The target is a protein containing DUF498, a domain of unknown function. The site considered here is a largely helical surface with adjoining loops, carrying both nonpolar and charged side chains.

Target sequence: MIPKSGNRFSDKIMPRQTTNRPDAPHLPRSAPIEAYGNGGFAFAEMSHRGSLLCLPDAIWAWPVTKVGEIDEYSLARVFAAANAIDTLIVGTGTDVWMPPRGLREALRAVHIVLDPMQTGPAIRTYNIMIGERRRVAAALIAVP

The binder is a nanobody, with residues numbered sequentially along its chain, and it starts as: EVQLVESGGGLVQAGGSLRLSCVASGITLSGNPLAWYRQPPGNERDWVATINDVGTYYADSVKGRFTVSRDNAKNTLYLQMNSLEPEDTATYYCWDITNNIWGQGTLVTVSS

This is the structural model for those sequences.
Amino acid sequence: MIPKSGNRFSDKIMPRQTTNRPDAPHLPRSAPIEAYGNGGFAFAEMSHRGSLLCLPDAIWAWPVTKVGEIDEYSLARVFAAANAIDTLIVGTGTDVWMPPRGLREALRAVHIVLDPMQTGPAIRTYNIMIGERRRVAAALIAVP
Amino acid sequence: EVQLVESGGGLVQAGGSLRLSCVASGITLSGNPLAWYRQPPGNERDWVATINDVGTYYADSVKGRFTVSRDNAKNTLYLQMNSLEPEDTATYYCWDITNNIWGQGTLVTVSS
């Protein structure tokens, strides 16, 4: 009777929710993203409401909610870790995103291939690539 | 102790020229991809030009008028700006992309 809600992982088996700390990552390593929806993500026995920035050495809260906010400043941690990254997957939520040319050129300058797609496919691609031990990062906008 | 310092900004009439400099201390710029950005009054920071080990790249609005270059011996990045237009009025910032360090900016005002 109740309409299906999105992913209901938070109602039954509840990973511990992260506390947003701007000076510390949620996880000091990479991990696959196990579930998404309801404005958040589950990974490493925890969950996070909001967008995520997944780097080779850490998973961070990402204070980006829409594609217009994706720029060199919101991706500063990607640039800081650029020597460990070959590919940046960007999960754009449900929107189409045309990356600004300056951002494309900056990422190319540090040898990062930019690969935008919707958040669901982005998660699946990211999980495959970290399982293959690829040098990959993901910037994921949360979806309902 | 690591910093980038821009200079060479100022007031210039439309059609004029300026050369901006960005001097690094505490780091070596050689081999690093470097960029110029600008922030017009009341607007977001926009990309202007990039120089890396492959070549130079420019935003369409400045192509043919601006030239980015570097002098590794002086640890300095340059932006030569010719045929300036009032729309070029902005604070100009340099960026060392590898080290993710921005300068403080230098103001360029182009009067009509």
């Amino acid at each position: 009777m109740i309409p299906k809600s999105g992913n209901r992982f938070s109602d039954k088996i509840m990973p511990r929710q992260t506390t947003n700390r701007p000076d510390a990552p949620h996880l000091p390593r990479s991990a696959p993203i196990e579930a998404y929806g309801n404005g958040g993500f589950a990974f490493a026995e925890m969950s996070h409401r909001g967008s995520l920035l997944c780097l080779p050495d850490a998973i961070w809260a990402w204070p980006v909610t829409k594609v217009g906010e994706i720029d060199e400043y919101s991706l500063a941690r990607v640039f800081a870790a650029a020597n460990a990254i070959d590919t940046l997957i960007v999960g754009t939520g449900t929107d189409v995103w045309m990356p600004p040319r300056g951002l494309r050129e900056a990422l190319r300058a540090v040898h990062i291939v930019l690969d935008p797609m919707q958040t669901g496919p982005a998660i699946r691609t990211y999980n495959i690539m970290i399982g293959e031990r690829r040098r990959v990062a993901a910037a994921l906008i949360a979806v309902p | 102790e690591v910093q980038l310092v821009e200079s060479g900004g100022g007031l210039v009439q439309a059609g004029g020229s300026l050369r901006l400099s960005c001097v690094a201390s505490g780091i070596t710029l050689s081999g690093n991809p470097l960029a110029w950005y600008r922030q017009p009054p009341g607007n977001e920071r926009d990309w202007v030009a990039t120089i890396n080990d492959v070549g130079t790249y420019y935003a369409d609005s400045v192509k043919g008028r601006f030239t980015v270059s570097r002098d590794n011996a002086k640890n300095t990045l340059y932006l030569q700006m010719n045929s300036l237009e009032p729309e070029d009025t902005a604070t100009y910032y340099c960026w060392d992309i590898t080290n993710n360090i921005w300068g403080q900016g230098t103001l360029v005002t182009v009067s009509s």

All structures and outcomes here are computed, so each verdict reflects a prediction rather than a measured affinity. Each variant is made from, and compared with, the best design so far, called the parent. The first parent has no reliable placement on the target.

With I97W, in the binder's CDR3 loop, the modelled interface deteriorates. A branched aliphatic side chain becomes a bulky aromatic one, but neither design is placed reliably enough for contacts to explain the result.

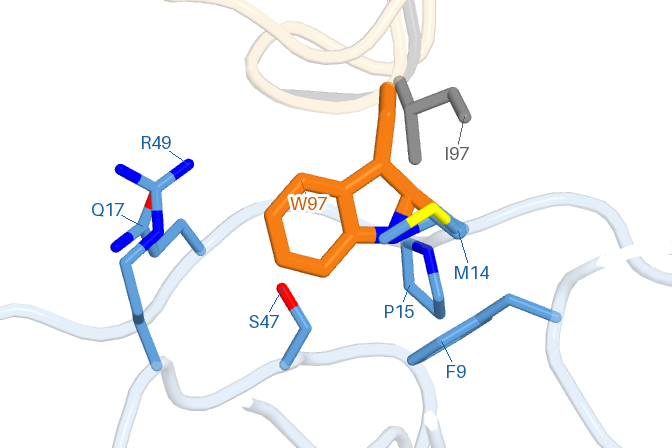
I97W with the parent overlaid on the variant's pose, showing the old side chain in gray, the new in orange, and target residues including Phe9, Met14 and Pro15 in blue. Throughout, dashed lines are the polar contacts of just the one model drawn; some don't hold up in repeat predictions, and the text doesn't count them.

Next door, T98D makes the modelled interaction weaker. The mutation adds a negative charge to CDR3, but with the pose still uncertain, no target residue can be blamed.

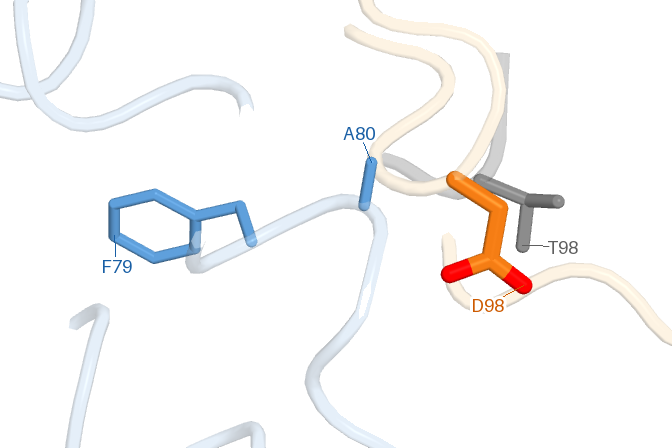
T98D near target Phe79 and Ala80, with the parent overlaid on the variant's pose.

P33N+Y57G+Y58Q, spanning CDR1 and CDR2, is predicted to destabilize the complex. A rigid proline and two aromatic rings go at once, and there is no dependable pose to interpret. The starting design remains the parent.

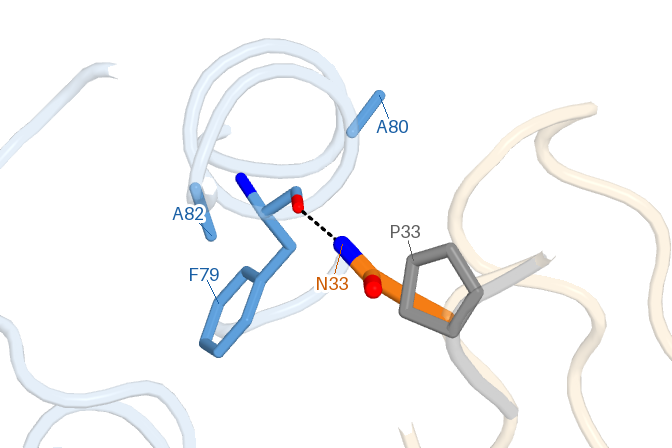
P33N near target Phe79, Ala80 and Ala82, with the parent overlaid on the variant's pose.

G31N+V54D+T98D changes one residue in each CDR, and the modelled interface improves. A credible pose appears, in which binder Asp54 forms a salt bridge with target Arg108, something valine cannot do. Binder Asp98 only grazes target Phe79 and Val110, and Asn31 has no consistent partner. The salt bridge is a plausible contributor, especially as T98D alone was unfavorable, but V54D is not isolated. All three mutations carry forward.

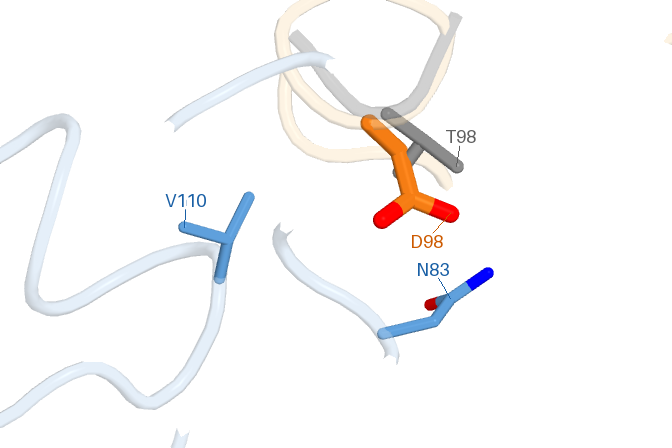
T98D with target Asn83 and Val110.

Predicted binding is reduced by I97M in CDR3. The parent's Ile97 sits against a nonpolar patch of target Phe79, Ala106 and Val110, whereas the methionine variant cannot be placed reliably. Both side chains are hydrophobic, so this result and the earlier one with tryptophan suggest that isoleucine's compact, branched shape matters.

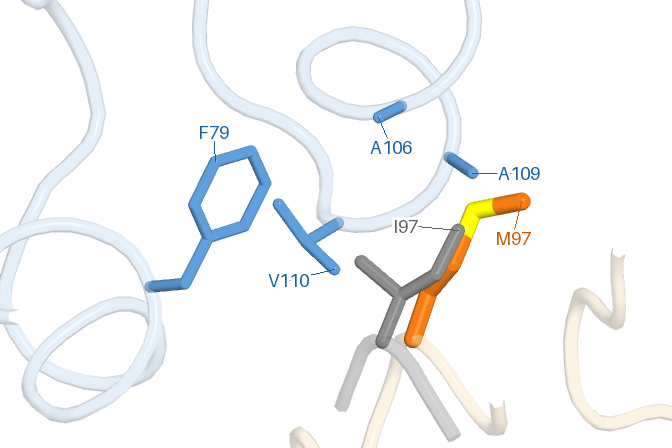
I97M with target Phe79, Ala106, Ala109 and Val110.

With N52M in CDR2, the modelled interaction gets stronger. Binder Asn52 only brushes target Arg108 and Ala109, while Met52 lies against both and against Glu105. Charged residues have nonpolar stems, and methionine probably has the reach to cover these along with the alanine methyl group. This variant becomes the parent.

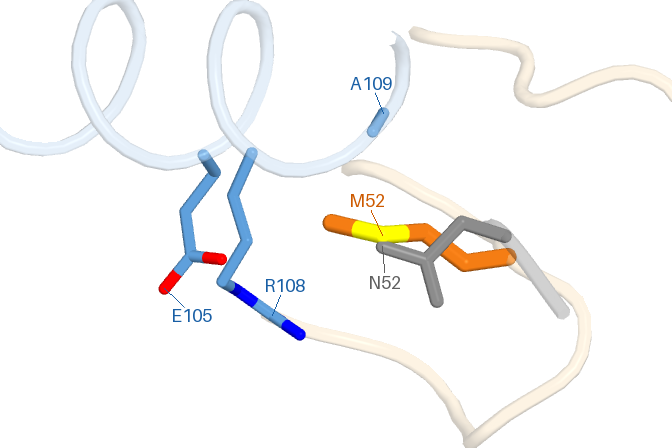
N52M with target Glu105, Arg108 and Ala109.

M52L+D54L+Y57F, all in CDR2, makes the modelled interface deteriorate sharply, and the pose becomes uncertain. In the parent, target Arg108 has a salt bridge to binder Asp54 and a hydrogen bond to binder Tyr57. The new side chains can supply neither, and the packing residue at 52 changes shape too. Any of these could contribute.

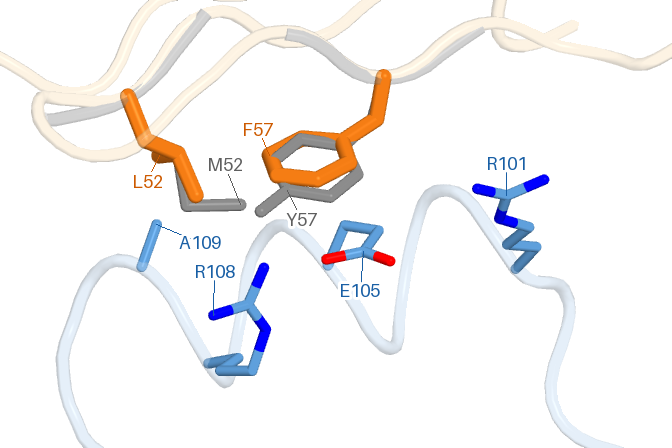
M52L and Y57F overlaid on the parent's pose, with target Arg101, Glu105, Arg108 and Ala109.

For D54L+Y58M+N100W, predicted binding is greatly reduced, and no reliable pose remains. The binder again loses Asp54's charge. Its Tyr58 had only marginal contact with target Arg101, but Asn100 in CDR3 hydrogen-bonded to the backbone of target Ala76 and rested against Phe79. Tryptophan may crowd that spot, though the three effects cannot be separated.

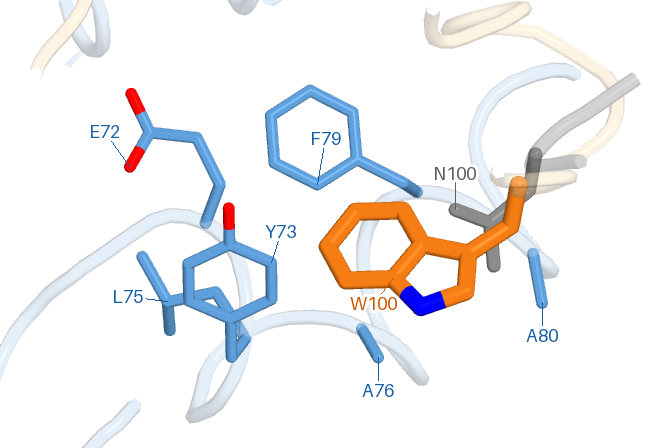
N100W overlaid on the parent's pose, with target residues including Tyr73, Ala76 and Phe79.

M52E is predicted to destabilize the complex severely. Binder Met52's contacts with target Glu105, Arg108 and Ala109 give way to an uncertain pose. A nearby arginine might seem to invite an acid, but repulsion from Glu105 and the cost of burying a charge could outweigh that attraction.

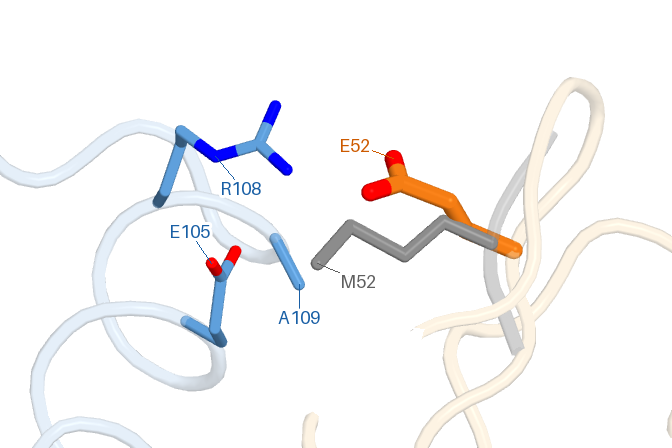
M52E overlaid on the parent's pose, with target Glu105, Arg108 and Ala109.

With N32T+M52N+D98T, the modelled interaction gets weaker. Binder position 32 has no consistent partner either way, and 98 stays marginal. Asn52 gives up methionine's close packing, although binder Tyr57 gains contact with target Arg108. The loss at 52 is the likeliest cause, since it reverses a mutation that helped on its own.

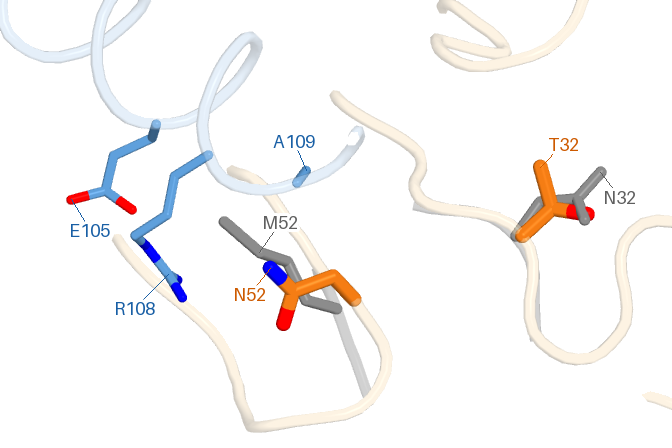
M52N and N32T with target Glu105, Arg108 and Ala109.

Y57L leaves predicted binding essentially unchanged. Leucine keeps tyrosine's contact with target Glu105 but lacks its hydrogen bond to Arg108. Binder Arg45 also loses touch with target Tyr73, and binder Met52 with target Glu105. These contacts appear dispensable in this pose, but with no gain, the parent keeps Tyr57.

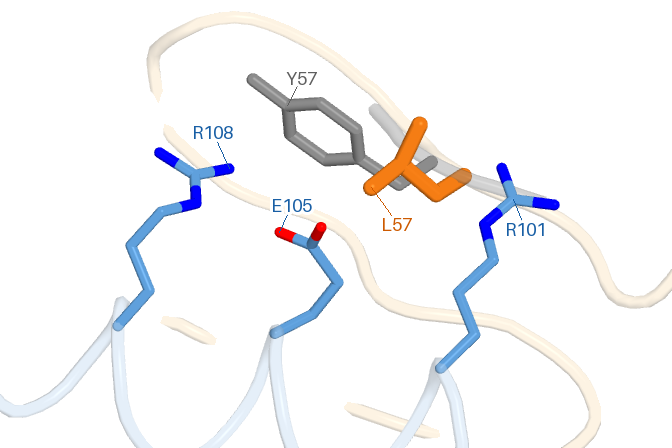
Y57L with target Arg101, Glu105 and Arg108.

D98Q in CDR3 makes the modelled interaction much weaker, and the placement becomes unreliable. Binder Asp98 only skims target Ala109 and Val110, so direct contacts do not explain so large an effect. A change in loop shape or overall charge is possible.

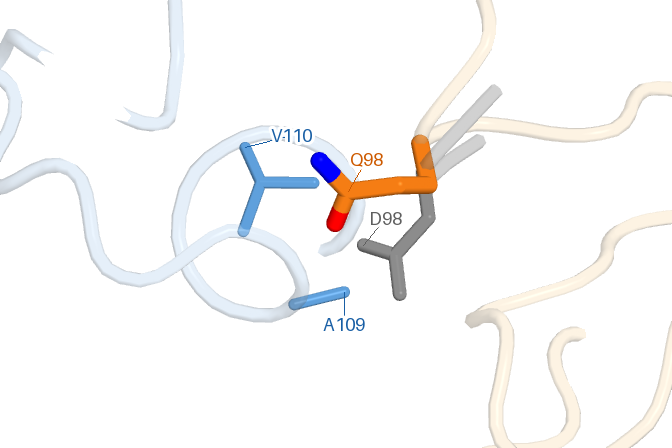
D98Q with target Ala109 and Val110.

With P33K in CDR1, the modelled interface improves greatly. Proline rested against target Ala109, whereas lysine lies along target Ala80 and Ala82 and hydrogen-bonds to the Ala80 backbone. Its long nonpolar stem and terminal amine seem well suited to small side chains beside an accessible carbonyl.

The whole pose shifts, so the gain probably extends beyond lysine. Binder Trp47 trades target Arg101 and Gly102 for Ala106 and Ala109, and binder Arg45 loses its packing with target Tyr73 but keeps a hydrogen bond. In CDR2, Met52 now meets target Val110, and Asp54 hydrogen-bonds to target His111 in place of its salt bridge. This variant becomes the parent.

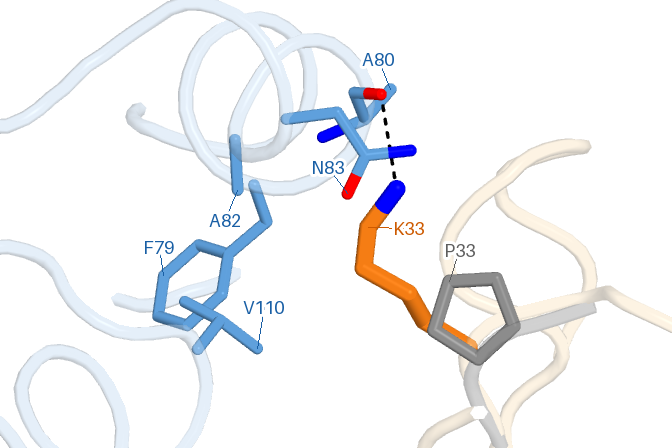
P33K with target residues including Phe79, Ala80 and Ala82, the parent overlaid on the variant's pose.

After N100Y in CDR3, the modelled interaction is about as strong as before. Binder Asn100 contacts target Ala76, while tyrosine also reaches Arg77 and Ala80, and binder Trp95 gains contact with Ala76. More contact does not automatically make a better interface, and the mutation is not kept.

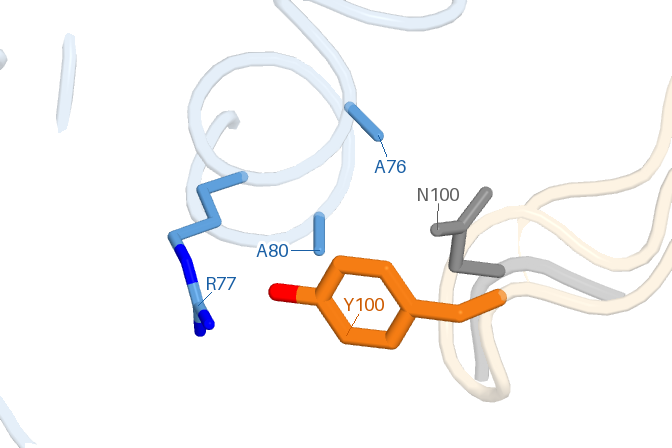
N100Y with target Ala76, Arg77 and Ala80.

W95V, at the base of CDR3, is predicted to destabilize the complex greatly. Binder Trp95 lies against target Glu72 and Phe79, while valine finds no lasting partner. The pose shifts, separating binder Lys33 from target Ala82 and breaking the hydrogen bond between binder Tyr37 and target Glu72. The large ring probably helps hold these other contacts in register.

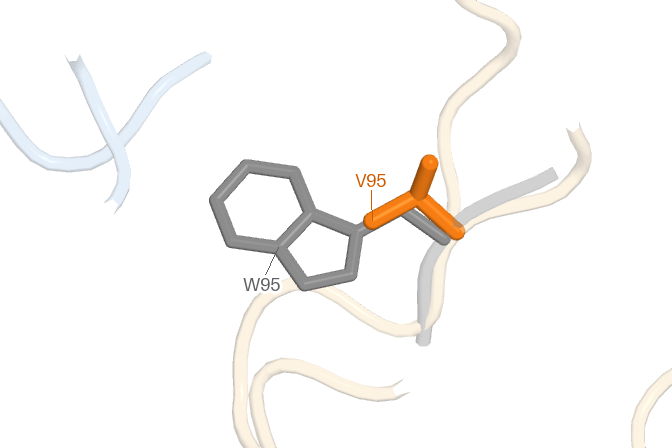
W95V, with the parent overlaid on the variant's pose and no target residue close enough to draw.

Predicted binding is about the same with N31G, which restores the original CDR1 residue. Neither version contacts the target consistently, suggesting that Asn31 was a passenger when it arrived with two other mutations. It stays in the parent.

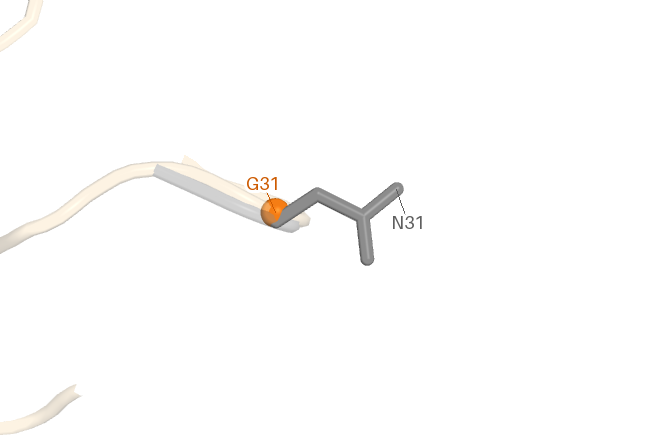
N31G, with no target residue close enough to draw.

With Y57F+W95Y+D98A, the modelled interface deteriorates sharply and the pose is no longer dependable. In the parent, Tyr57 meets target Ala109 and His111, Trp95 meets target Glu72 and Phe79, and Asp98 grazes target Ala80. Earlier single mutations make 95 and 98 the stronger suspects, but this variant isolates neither.

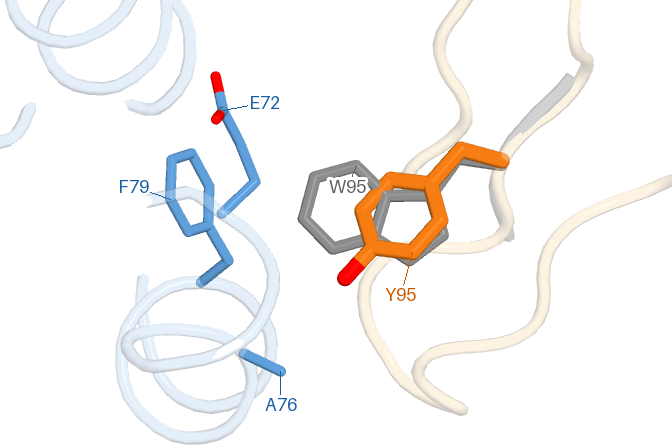
W95Y overlaid on the parent's pose, with target Glu72, Ala76 and Phe79.

Y57N makes little difference to predicted binding. Asparagine keeps the contact with target Ala109 and gives up His111, which binder Met52 now reaches, perhaps in compensation. The parent is retained.

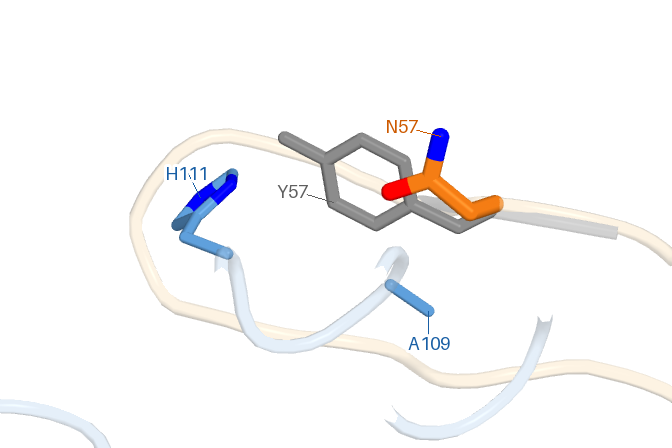
Y57N with target Ala109 and His111.

The best design overall is G31N+P33K+N52M+V54D+T98D, with a confidently modelled interface and predicted binding much improved over the start. Its sequence is: EVQLVESGGGLVQAGGSLRLSCVASGITLSNNKLAWYRQPPGNERDWVATIMDDGTYYADSVKGRFTVSRDNAKNTLYLQMNSLEPEDTATYYCWDIDNNIWGQGTLVTVSS

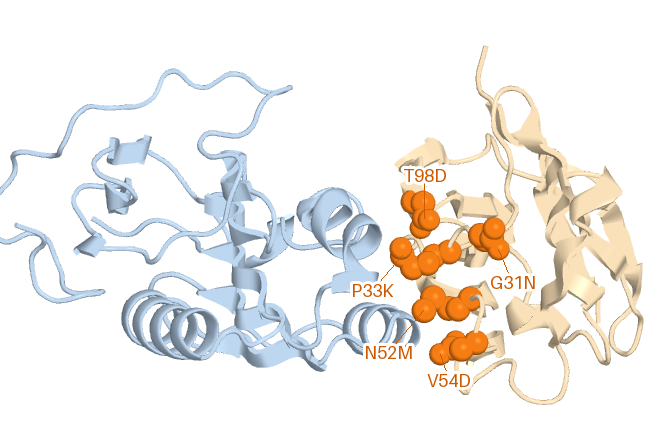
The whole final complex, with the target in pale blue, the binder in pale orange, and side chains that differ from the start as orange spheres.

Against this target, the predictions favor covering the nonpolar helical surface and placing hydrogen bonds around it. Single mutations give the clearest support to four binder residues: Lys33 reaching the target's Ala80 backbone, a flexible, nonpolar Met52 by target Val110, and a large aromatic Trp95 and branched Ile97 against target Phe79. The framework also takes part, though it was never mutated. Its Trp47 covers target Glu105, Ala106 and Ala109, Tyr37 bonds to target Glu72, Arg45 and Trp102 meet target Tyr73, and Asp60 pairs with target Arg101 despite lying near the like-charged Glu105.

The predictions also favor keeping binder Asp54 and Asp98, although the first was never changed alone and the second's role is unexplained. Binder positions 31, 57 and 100 tolerate the single substitutions tried, without gain. The changes to avoid are an acid at 52, a small side chain at 95, methionine or tryptophan at 97, glutamine at 98, and replacing several polar contact residues with hydrophobic ones at once.